The target is a pyridoxamine 5'-phosphate oxidase putative domain-containing protein.

Target sequence: MDERQGSGPEHRAGPTERAHRTRPAEQDHRTRLTEQECREVLARTPAARLAVTRRGLPRIELVGLVHFDGEPVALLPEDSPVARALSEVISPRRLVALQTDDLTDSRREVHSVTAVARPRWIVGFDDVRECRRIAEARGLDVRSDTWFLAMTHPVLAGRRVSLRSVGQVPQDHARR

Starting antibody Fv, with heavy (H:) and light (L:) chains each numbered sequentially: VH: QVQLQESGAEVMKPGASVKISCKATGYTFTSAYIEWMKQRPGGGLEYIGEIDPEDGNTYYNEKFKGKATFTADTSSNTAYMQLSSLTSEDSAVYYCARWGIGLKYWGQGTTLTVSS VL: DIELTQSPATLSVTPGDSVSLSCRASQSIENTLHWYQQKSHEPPRLLIKYASTLQSGIPSRFSGSGSGTDFTLSINSVETEDFGMYFCGQTASDVLTFGGGTKLEIK

Here is the predicted structure of the unmutated complex.
Amino acid sequence: MDERQGSGPEHRAGPTERAHRTRPAEQDHRTRLTEQECREVLARTPAARLAVTRRGLPRIELVGLVHFDGEPVALLPEDSPVARALSEVISPRRLVALQTDDLTDSRREVHSVTAVARPRWIVGFDDVRECRRIAEARGLDVRSDTWFLAMTHPVLAGRRVSLRSVGQVPQDHARR
Amino acid sequence: QVQLQESGAEVMKPGASVKISCKATGYTFTSAYIEWMKQRPGGGLEYIGEIDPEDGNTYYNEKFKGKATFTADTSSNTAYMQLSSLTSEDSAVYYCARWGIGLKYWGQGTTLTVSS
Amino acid sequence: DIELTQSPATLSVTPGDSVSLSCRASQSIENTLHWYQQKSHEPPRLLIKYASTLQSGIPSRFSGSGSGTDFTLSINSVETEDFGMYFCGQTASDVLTFGGGTKLEIK
Repeated sequence: MDERQGSGPEHRAGPTERAHRTRPAEQDHRTRLTEQECREVLARTPAARLAVTRRGLPRIELVGLVHFDGEPVALLPEDSPVARALSEVISPRRLVALQTDDLTDSRREVHSVTAVARPRWIVGFDDVRECRRIAEARGLDVRSDTWFLAMTHPVLAGRRVSLRSVGQVPQDHARR
Repeated sequence: QVQLQESGAEVMKPGASVKISCKATGYTFTSAYIEWMKQRPGGGLEYIGEIDPEDGNTYYNEKFKGKATFTADTSSNTAYMQLSSLTSEDSAVYYCARWGIGLKYWGQGTTLTVSS
Repeated sequence: DIELTQSPATLSVTPGDSVSLSCRASQSIENTLHWYQQKSHEPPRLLIKYASTLQSGIPSRFSGSGSGTDFTLSINSVETEDFGMYFCGQTASDVLTFGGGTKLEIK
């Protein structure tokens, strides 16, 4: 589809356009990742932070990340405090949050994706073996005490975060 | 090699307090919870509660609130359980275990005998 | 608290027999049920985790099955070192609970 040229300077827009703060809405649109973009970030990033709440206390752990059967899958050591929290299956509707960040090829922005999902331990022999193979093929260190946690039916949200003030190096300074 | 070494057997009088230690080696002490269990002669295991050595947060089974108090010393990689106001009902073997799915690593047990 | 009920309380068998031990939970714990062996004056030894996953170093004659509320530990061809106490335990809730145990003894 061709982009429209000439939807340029809006006339002193009707009250509706000013009331909706068109610029903030456009900025939100440009900074948001689509669902497909979110899935792509999750698929290519090797690590994430997994957040759970236990007894009203939040816990965050850095975890390895792979994909299996169309869902994000976290790698956890069996002894982690997060694994302790996640062993509680009495509330099967418990939600957890997983967030990963990917520095773009331009190094000018980070694509940040959050997945909120119901967690499920992968315990079937064939599924575990395949998850292990996928993780090893991606270069992750998979140990005998590693368990795989699927993020089922994830709700995805993603944003572009600018790094312009941090990631830029003046050209003339770098050549000297 | 993960190991949990508990303190030795104790013989105590009613009304006293005792502190049982659980020294951890072979892993990063602050990386996992320490779980505490009680086992009376001829009986099953009872869960007392746990401590997170990283921040000192504790959880107690309601049955043991006021009876048991957990602490952890990260400089010596040792967890402690204090039992207060001892009665004959406190006579048991006490285990510490490191959290892991399935609870693989257990201390050797500390036998407590409370008698007049 | 989730109550775990083990049956039978005692099994008397001859080495070479195959046996099954039962553990029933008072509510669904999905597959968050573990099996332990305990010999006199020793801590529990983990045999099976998550209902059916054999712990490393445990002989393949041990197996576990079940989900929800009903769980079974099976020992195919009991050996003399298998006699002792067997417990189930659950980690599905904040309060860990254990079954009362099944004593496996020589007939």

Every structure and binding effect described here is computed, and none has been measured.

What happens with H:I101L, a swap of isomers in CDR-H3? Computed binding goes down. H:Ile101 rests against the target's Glu78, Trp121 and Trp147, and forms a backbone-to-backbone hydrogen bond with Glu78. With leucine, the complex cannot be modelled reliably. The two side chains are equally greasy but branch at different points, so shape probably matters beside these tryptophans. The starting design remains the parent sequence, the best so far, on which the next step builds.

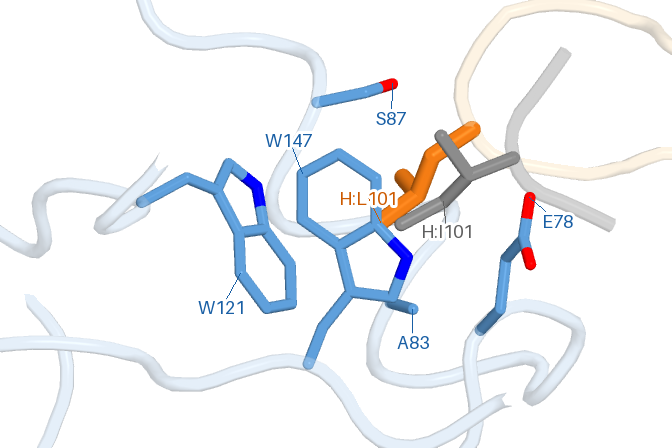
H:I101L near Glu78, Trp121 and Trp147, with the old side chain in gray, the new one in orange and target residues in blue. Only one of the repeated predictions is pictured each time, with dashes for its possible hydrogen bonds; the discussion ignores those that don't recur across predictions.

How does H:K104Q/L:I29V fare, with changes in CDR-H3 and CDR-L1? The pair is predicted to weaken binding sharply. In the parent sequence, H:Lys104 has no lasting contact with the target, and L:Ile29 only grazes the target's Val89. The variant has no dependable binding geometry, and those sparse contacts don't explain the loss. Either the missing charge or the smaller hydrophobic side chain could be responsible, and neither change is kept.

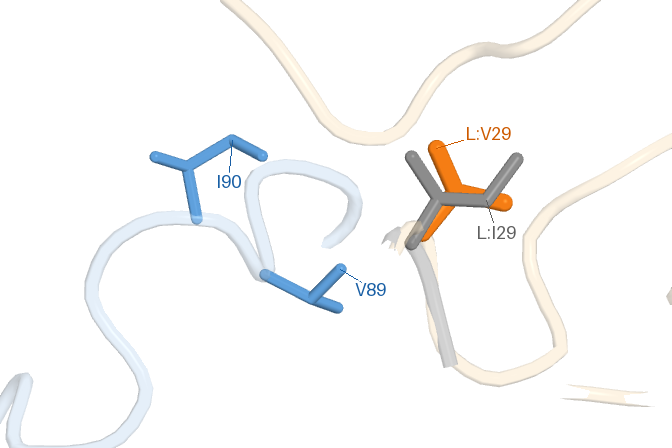
L:I29V near the target's Val89 and Ile90, with the variant overlaid on the parent's pose.

What about two smaller side chains in CDR-L1 and CDR-L2, L:T32S/L:Y50L? This step is favored by the calculation. L:Ser32 brushes the target's Ser87 and Val89 just as the threonine did. L:Tyr50 hydrogen-bonds to Trp121 and lies against Trp121, Val123 and Trp147, whereas leucine holds on to Trp147 alone. The backbone bond from H:Ile101 to Glu78 also disappears.

A gain with fewer contacts is hard to read from the structure. Smaller residues may let the light chain settle more comfortably, but the credit can't be divided between them. Both enter the parent sequence.

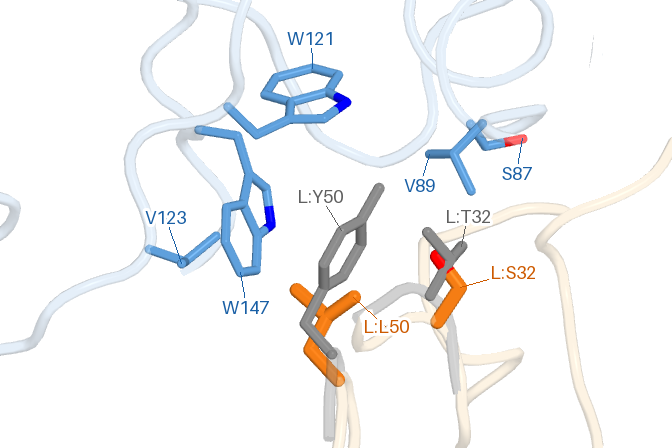
L:T32S/L:Y50L with the target's Ser87, Val89, Trp121, Val123 and Trp147.

What does H:Y59R do in CDR-H2? Computed binding falls steeply. The ring of H:Tyr59 lies against the target's Arg55, and with arginine in its place the model finds no convincing arrangement. Charge repulsion is a likely cause, since the change brings a positive group toward both Arg54 and Arg55. The tyrosine stays.

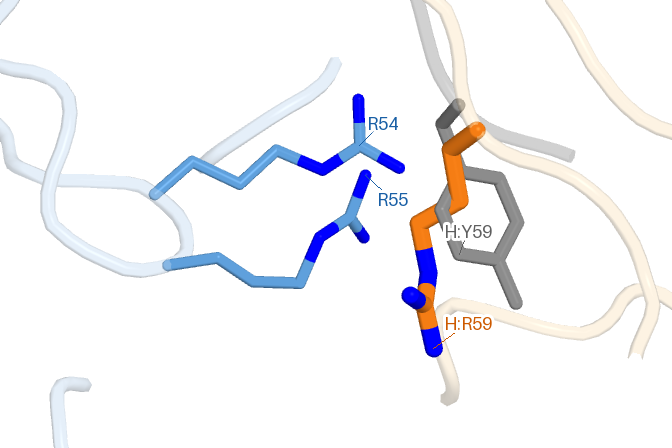
H:Y59R beside the target's Arg54 and Arg55.

How does CDR-H3 respond to H:G100S? Predicted binding is essentially unchanged. H:Gly100 only skims the target's Glu78 and Asp79, while serine makes firmer contact with Glu78. The backbone bond between H:Ile101 and Glu78 returns, and L:Asp94 no longer sits close to the like charge of the target's Glu88. These apparent benefits bring no net gain. There seems to be room for a small side chain, but the parent sequence keeps glycine.

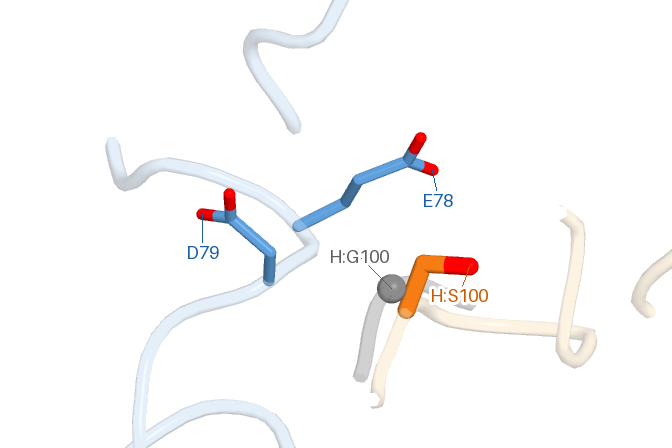
H:G100S next to the target's Glu78 and Asp79.

And lengthening an acid in CDR-H2, with H:D55E? The calculation shows no real preference. Aspartate and glutamate both make only glancing contact with the target's Arg59, although neighboring H:Glu54 gains a salt bridge to it. H:Asp52 already pairs with that arginine, which may be why another acidic partner adds little. The change is not carried forward.

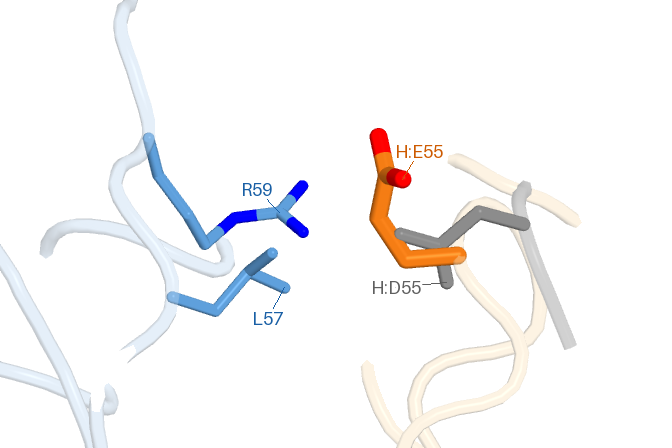
H:D55E near the target's Leu57 and Arg59.

What comes of H:D52N/H:Y59S, both in the same loop? Computed binding stays about level. H:Asn52 gives up the aspartate's salt bridge to Arg59, leaving light contact with that residue and the target's Pro81. H:Ser59 still touches Arg55 and adds a hydrogen bond to it. A loss and a gain may cancel, or both may be minor. In this combination, at least, position H:59 can do without a ring, which fits the idea that arginine's charge was the trouble there. The parent sequence is left as it is.

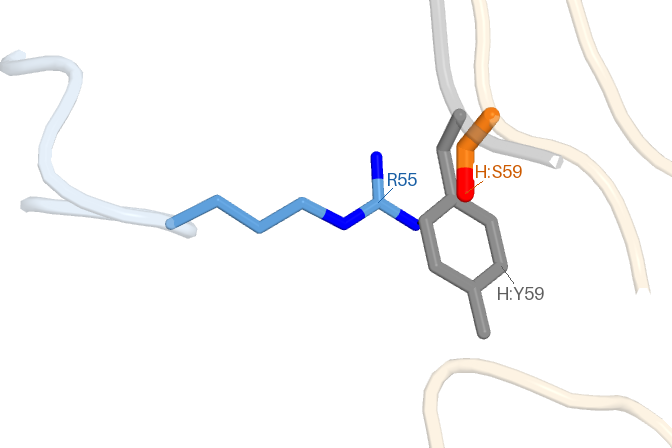
H:Y59S beside the target's Arg55.

What is the effect of H:A32P in CDR-H1? It is predicted to strengthen binding. Proline sits against the target's Asp79, as alanine did, and the differences appear elsewhere. H:Ile101 regains its backbone bond to Glu78, and L:Leu50 now reaches Trp121. Proline restricts the backbone, so it may hold CDR-H1 in a shape that helps nearby loops fit. The restored bond is unlikely to be the whole story, because H:G100S restored it without benefit. H:Pro32 joins the parent sequence.

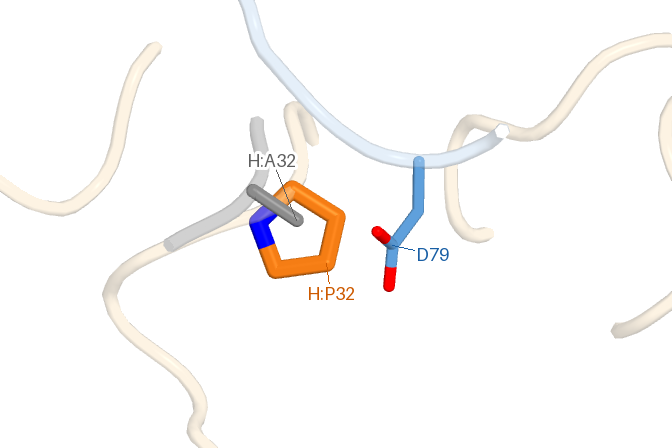
H:A32P against the target's Asp79.

How does an acid in CDR-L1, L:S32D, work out? It is strongly disfavored by the calculation. L:Ser32 lightly touches the target's Ser87 and Val89, and the aspartate variant cannot be placed on the target with any certainty. A carboxylate is costly to shield from water, and neither of those target residues offers a positive charge in return. That is a plausible reason for the drop, and serine is retained.

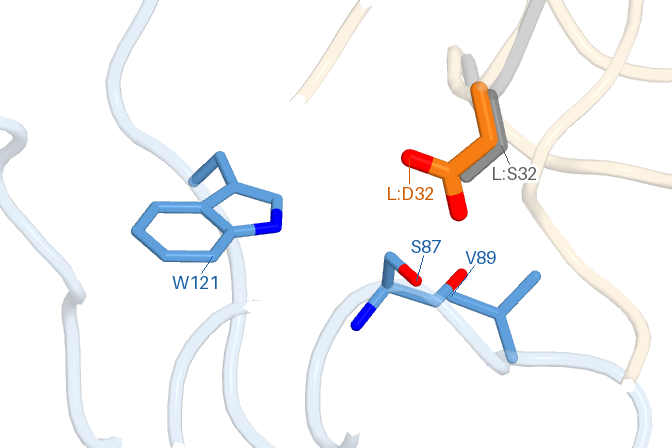
L:S32D near the target's Ser87, Val89 and Trp121, with the variant overlaid on the parent's pose.

What about adding a methyl group in CDR-L3, through L:S93T? Predicted binding hardly moves. Serine and threonine both lean on the target's Ile90, and the extra methyl finds no new partner. Either small polar residue seems acceptable, so the parent sequence stays the same.

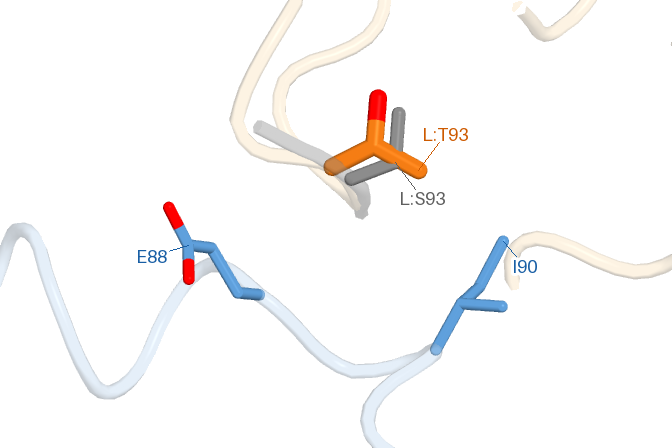
L:S93T near the target's Glu88 and Ile90.

Where does L:E30F/L:A92E lead, altering CDR-L1 and CDR-L3 together? Computed binding goes down by a wide margin. In the parent sequence, L:Glu30 lies against the target's Val89, while L:Ala92 nestles against Ile90 and forms backbone-to-backbone hydrogen bonds with both Val89 and Ile90. The variant yields no trustworthy model of the complex. Such close backbone pairing may leave little room for a long, charged glutamate, though the bulky phenylalanine could equally be at fault. Both changes are dropped.

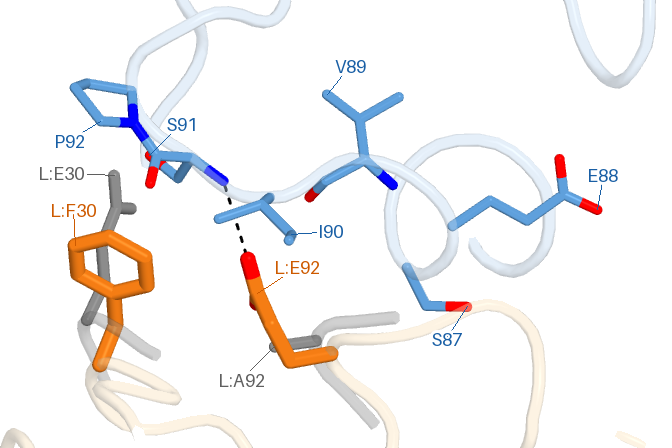
L:E30F/L:A92E along the target's stretch from Ser87 to Pro92.

What follows from removing a charge in CDR-L3 with L:D94S? The calculation rates it about even with the parent sequence. L:Asp94 forms a salt bridge with the target's Arg55, whereas serine instead hydrogen-bonds to Arg84 through its own backbone. L:Leu50 loses touch with Val123, and L:Ser93 with Ile90. The salt bridge appears replaceable, perhaps because the new bond compensates. With nothing gained, aspartate remains.

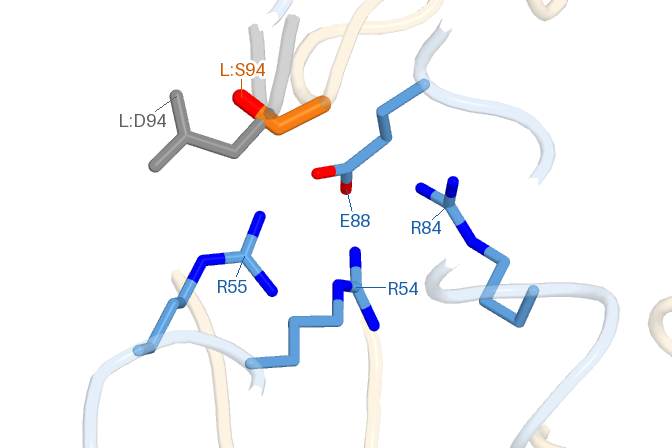
L:D94S among the target's Arg54, Arg55, Arg84 and Glu88.

How does L:L96P, further along CDR-L3, turn out? It is predicted to boost binding. Leucine and proline both sit at the fringe of the target's Arg84, so the effect looks indirect. H:Lys104 gains a salt bridge to Glu78, H:Asn57 meets the target's Leu57, and L:Ser32 hydrogen-bonds to the backbone of Ser87. In exchange, H:Glu50 loses its salt bridge to Arg84, and the contacts of L:Leu50 with Val123 and L:Ser93 with Ile90 lapse.

Position L:96 lies near the junction of the two antibody chains, where a proline could adjust how the whole binding surface is presented. It becomes part of the parent sequence.

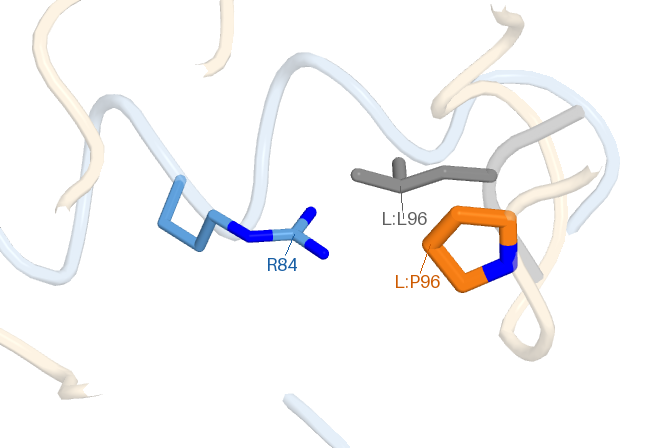
L:L96P near the target's Arg84.

What does L:S32D do in this new background? The change is predicted to diminish binding greatly. Aspartate loses the serine's hydrogen bond to the backbone of Ser87 and merely brushes Ser87 and Val89. L:Glu30 also comes away from Val89, although H:Glu50 recovers its salt bridge to Arg84. Aspartate cannot donate a hydrogen bond as a hydroxyl can, but it was also disfavored before that bond appeared. A poorly accommodated charge better fits both results, and serine stays.

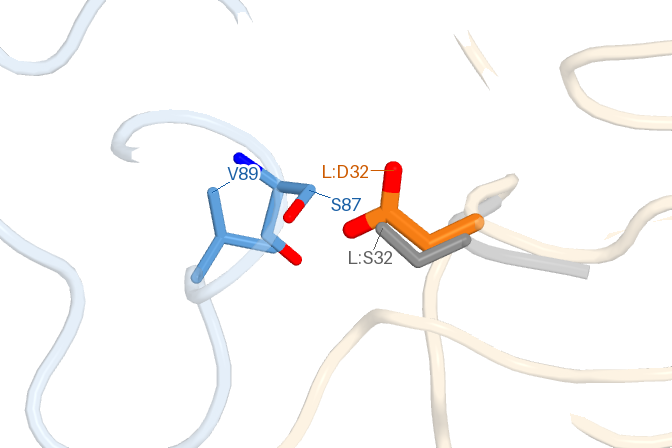
L:S32D beside the target's Ser87 and Val89.

What about larger side chains in CDR-H1 and CDR-H3, H:S31L/H:G100Y? The calculation disfavors the pair heavily. H:Ser31 only skirts the target's Asp79, Ser80 and Pro81, and leucine presses more firmly on Asp79. H:Tyr100 likewise turns glycine's faint contact with Glu78 and Asp79 into a close one, and L:Leu50 regains Val123.

However, H:Trp99 loses both its hydrogen bond to the backbone of Glu78 and its contact with Asp79, while H:Tyr33 loses a hydrogen bond to Arg54. The added bulk may crowd the acidic loop and displace better interactions. Serine was tolerated at H:100, but this step can't show whether tyrosine or leucine does the damage. Neither is kept.

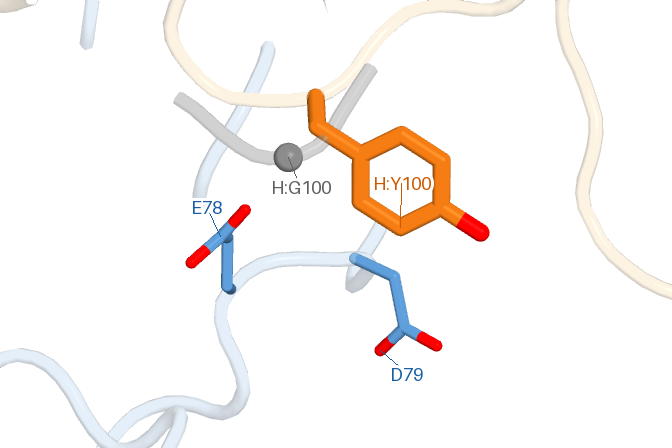
H:G100Y against the target's Glu78 and Asp79.

What happens with H:K104N on its own in CDR-H3? Computed binding drops sharply. Asparagine loses the lysine's salt bridge to the target's Glu78 and finds no stable contact in its place. The antibody shifts on the target, separating H:Trp99 from Glu78 and Asp79, and H:Tyr33 from Pro81. New salt bridges, from H:Glu35 to the target's Arg54 and from L:Asp94 to the target's Arg94, do not make up for it.

The earlier step containing H:K104Q also fared poorly, before the lysine had a steady partner. Its role may therefore go beyond one salt bridge, perhaps to supporting CDR-H3 or balancing charge near the acidic loop. Lysine is retained.

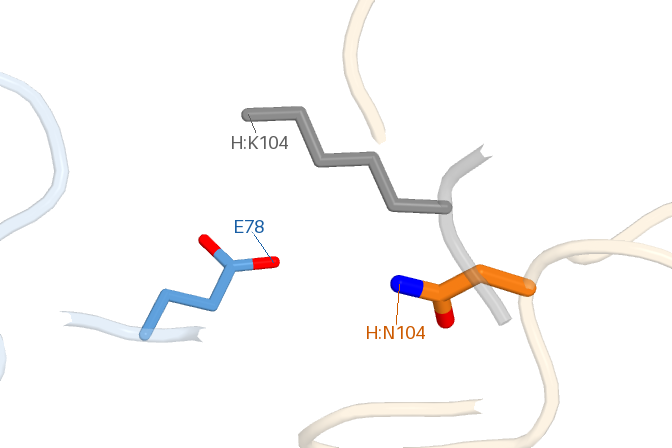
H:K104N near the target's Glu78.

The best design overall is the parent sequence reached with L:L96P. It carries H:A32P/L:T32S/L:Y50L/L:L96P, is predicted to bind much more strongly than the starting antibody, and has a confidently modelled interface.

Final sequence: VH: QVQLQESGAEVMKPGASVKISCKATGYTFTSPYIEWMKQRPGGGLEYIGEIDPEDGNTYYNEKFKGKATFTADTSSNTAYMQLSSLTSEDSAVYYCARWGIGLKYWGQGTTLTVSS VL: DIELTQSPATLSVTPGDSVSLSCRASQSIENSLHWYQQKSHEPPRLLIKLASTLQSGIPSRFSGSGSGTDFTLSINSVETEDFGMYFCGQTASDVPTFGGGTKLEIK

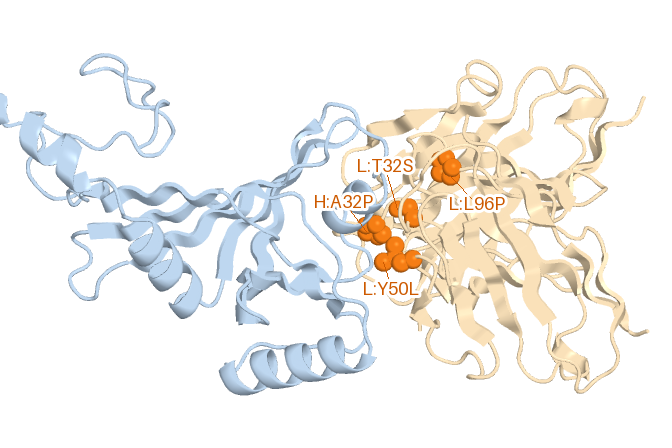
The final complex, with the target in pale blue, the antibody in pale orange and side chains that differ from the start as orange spheres.

For this target, the predictions favor matching two oppositely charged patches. The acidic loop at Glu78 and Asp79 takes positive partners in H:Arg98, H:Lys104 and L:Lys49. The basic patch of Arg54, Arg55, Arg59 and Arg84 takes the acids H:Glu35, H:Glu50, H:Asp52 and H:Asp55, though individual salt bridges on this side seem negotiable. The aromatic H:Tyr33 and H:Trp99 lie against the helix around Arg84 and add hydrogen bonds to the two patches.

The target's Trp121 and Trp147 suit hydrophobic partners of a particular shape, with isoleucine preferred over leucine at H:101 and leucine serving at L:50. The stretch from Ser87 to Ile90 offers backbone hydrogen bonds, met by the small, neutral L:Ser32, L:Thr91 and L:Ala92. Prolines at H:32 and L:96 are also favored, probably because they shape the loops.

The calculations argue against an acid at L:32, a positive charge at H:59 and neutral amides in place of H:Lys104. On the evidence of paired changes only, they also warn against added bulk at H:31 and H:100, or at L:30 and L:92.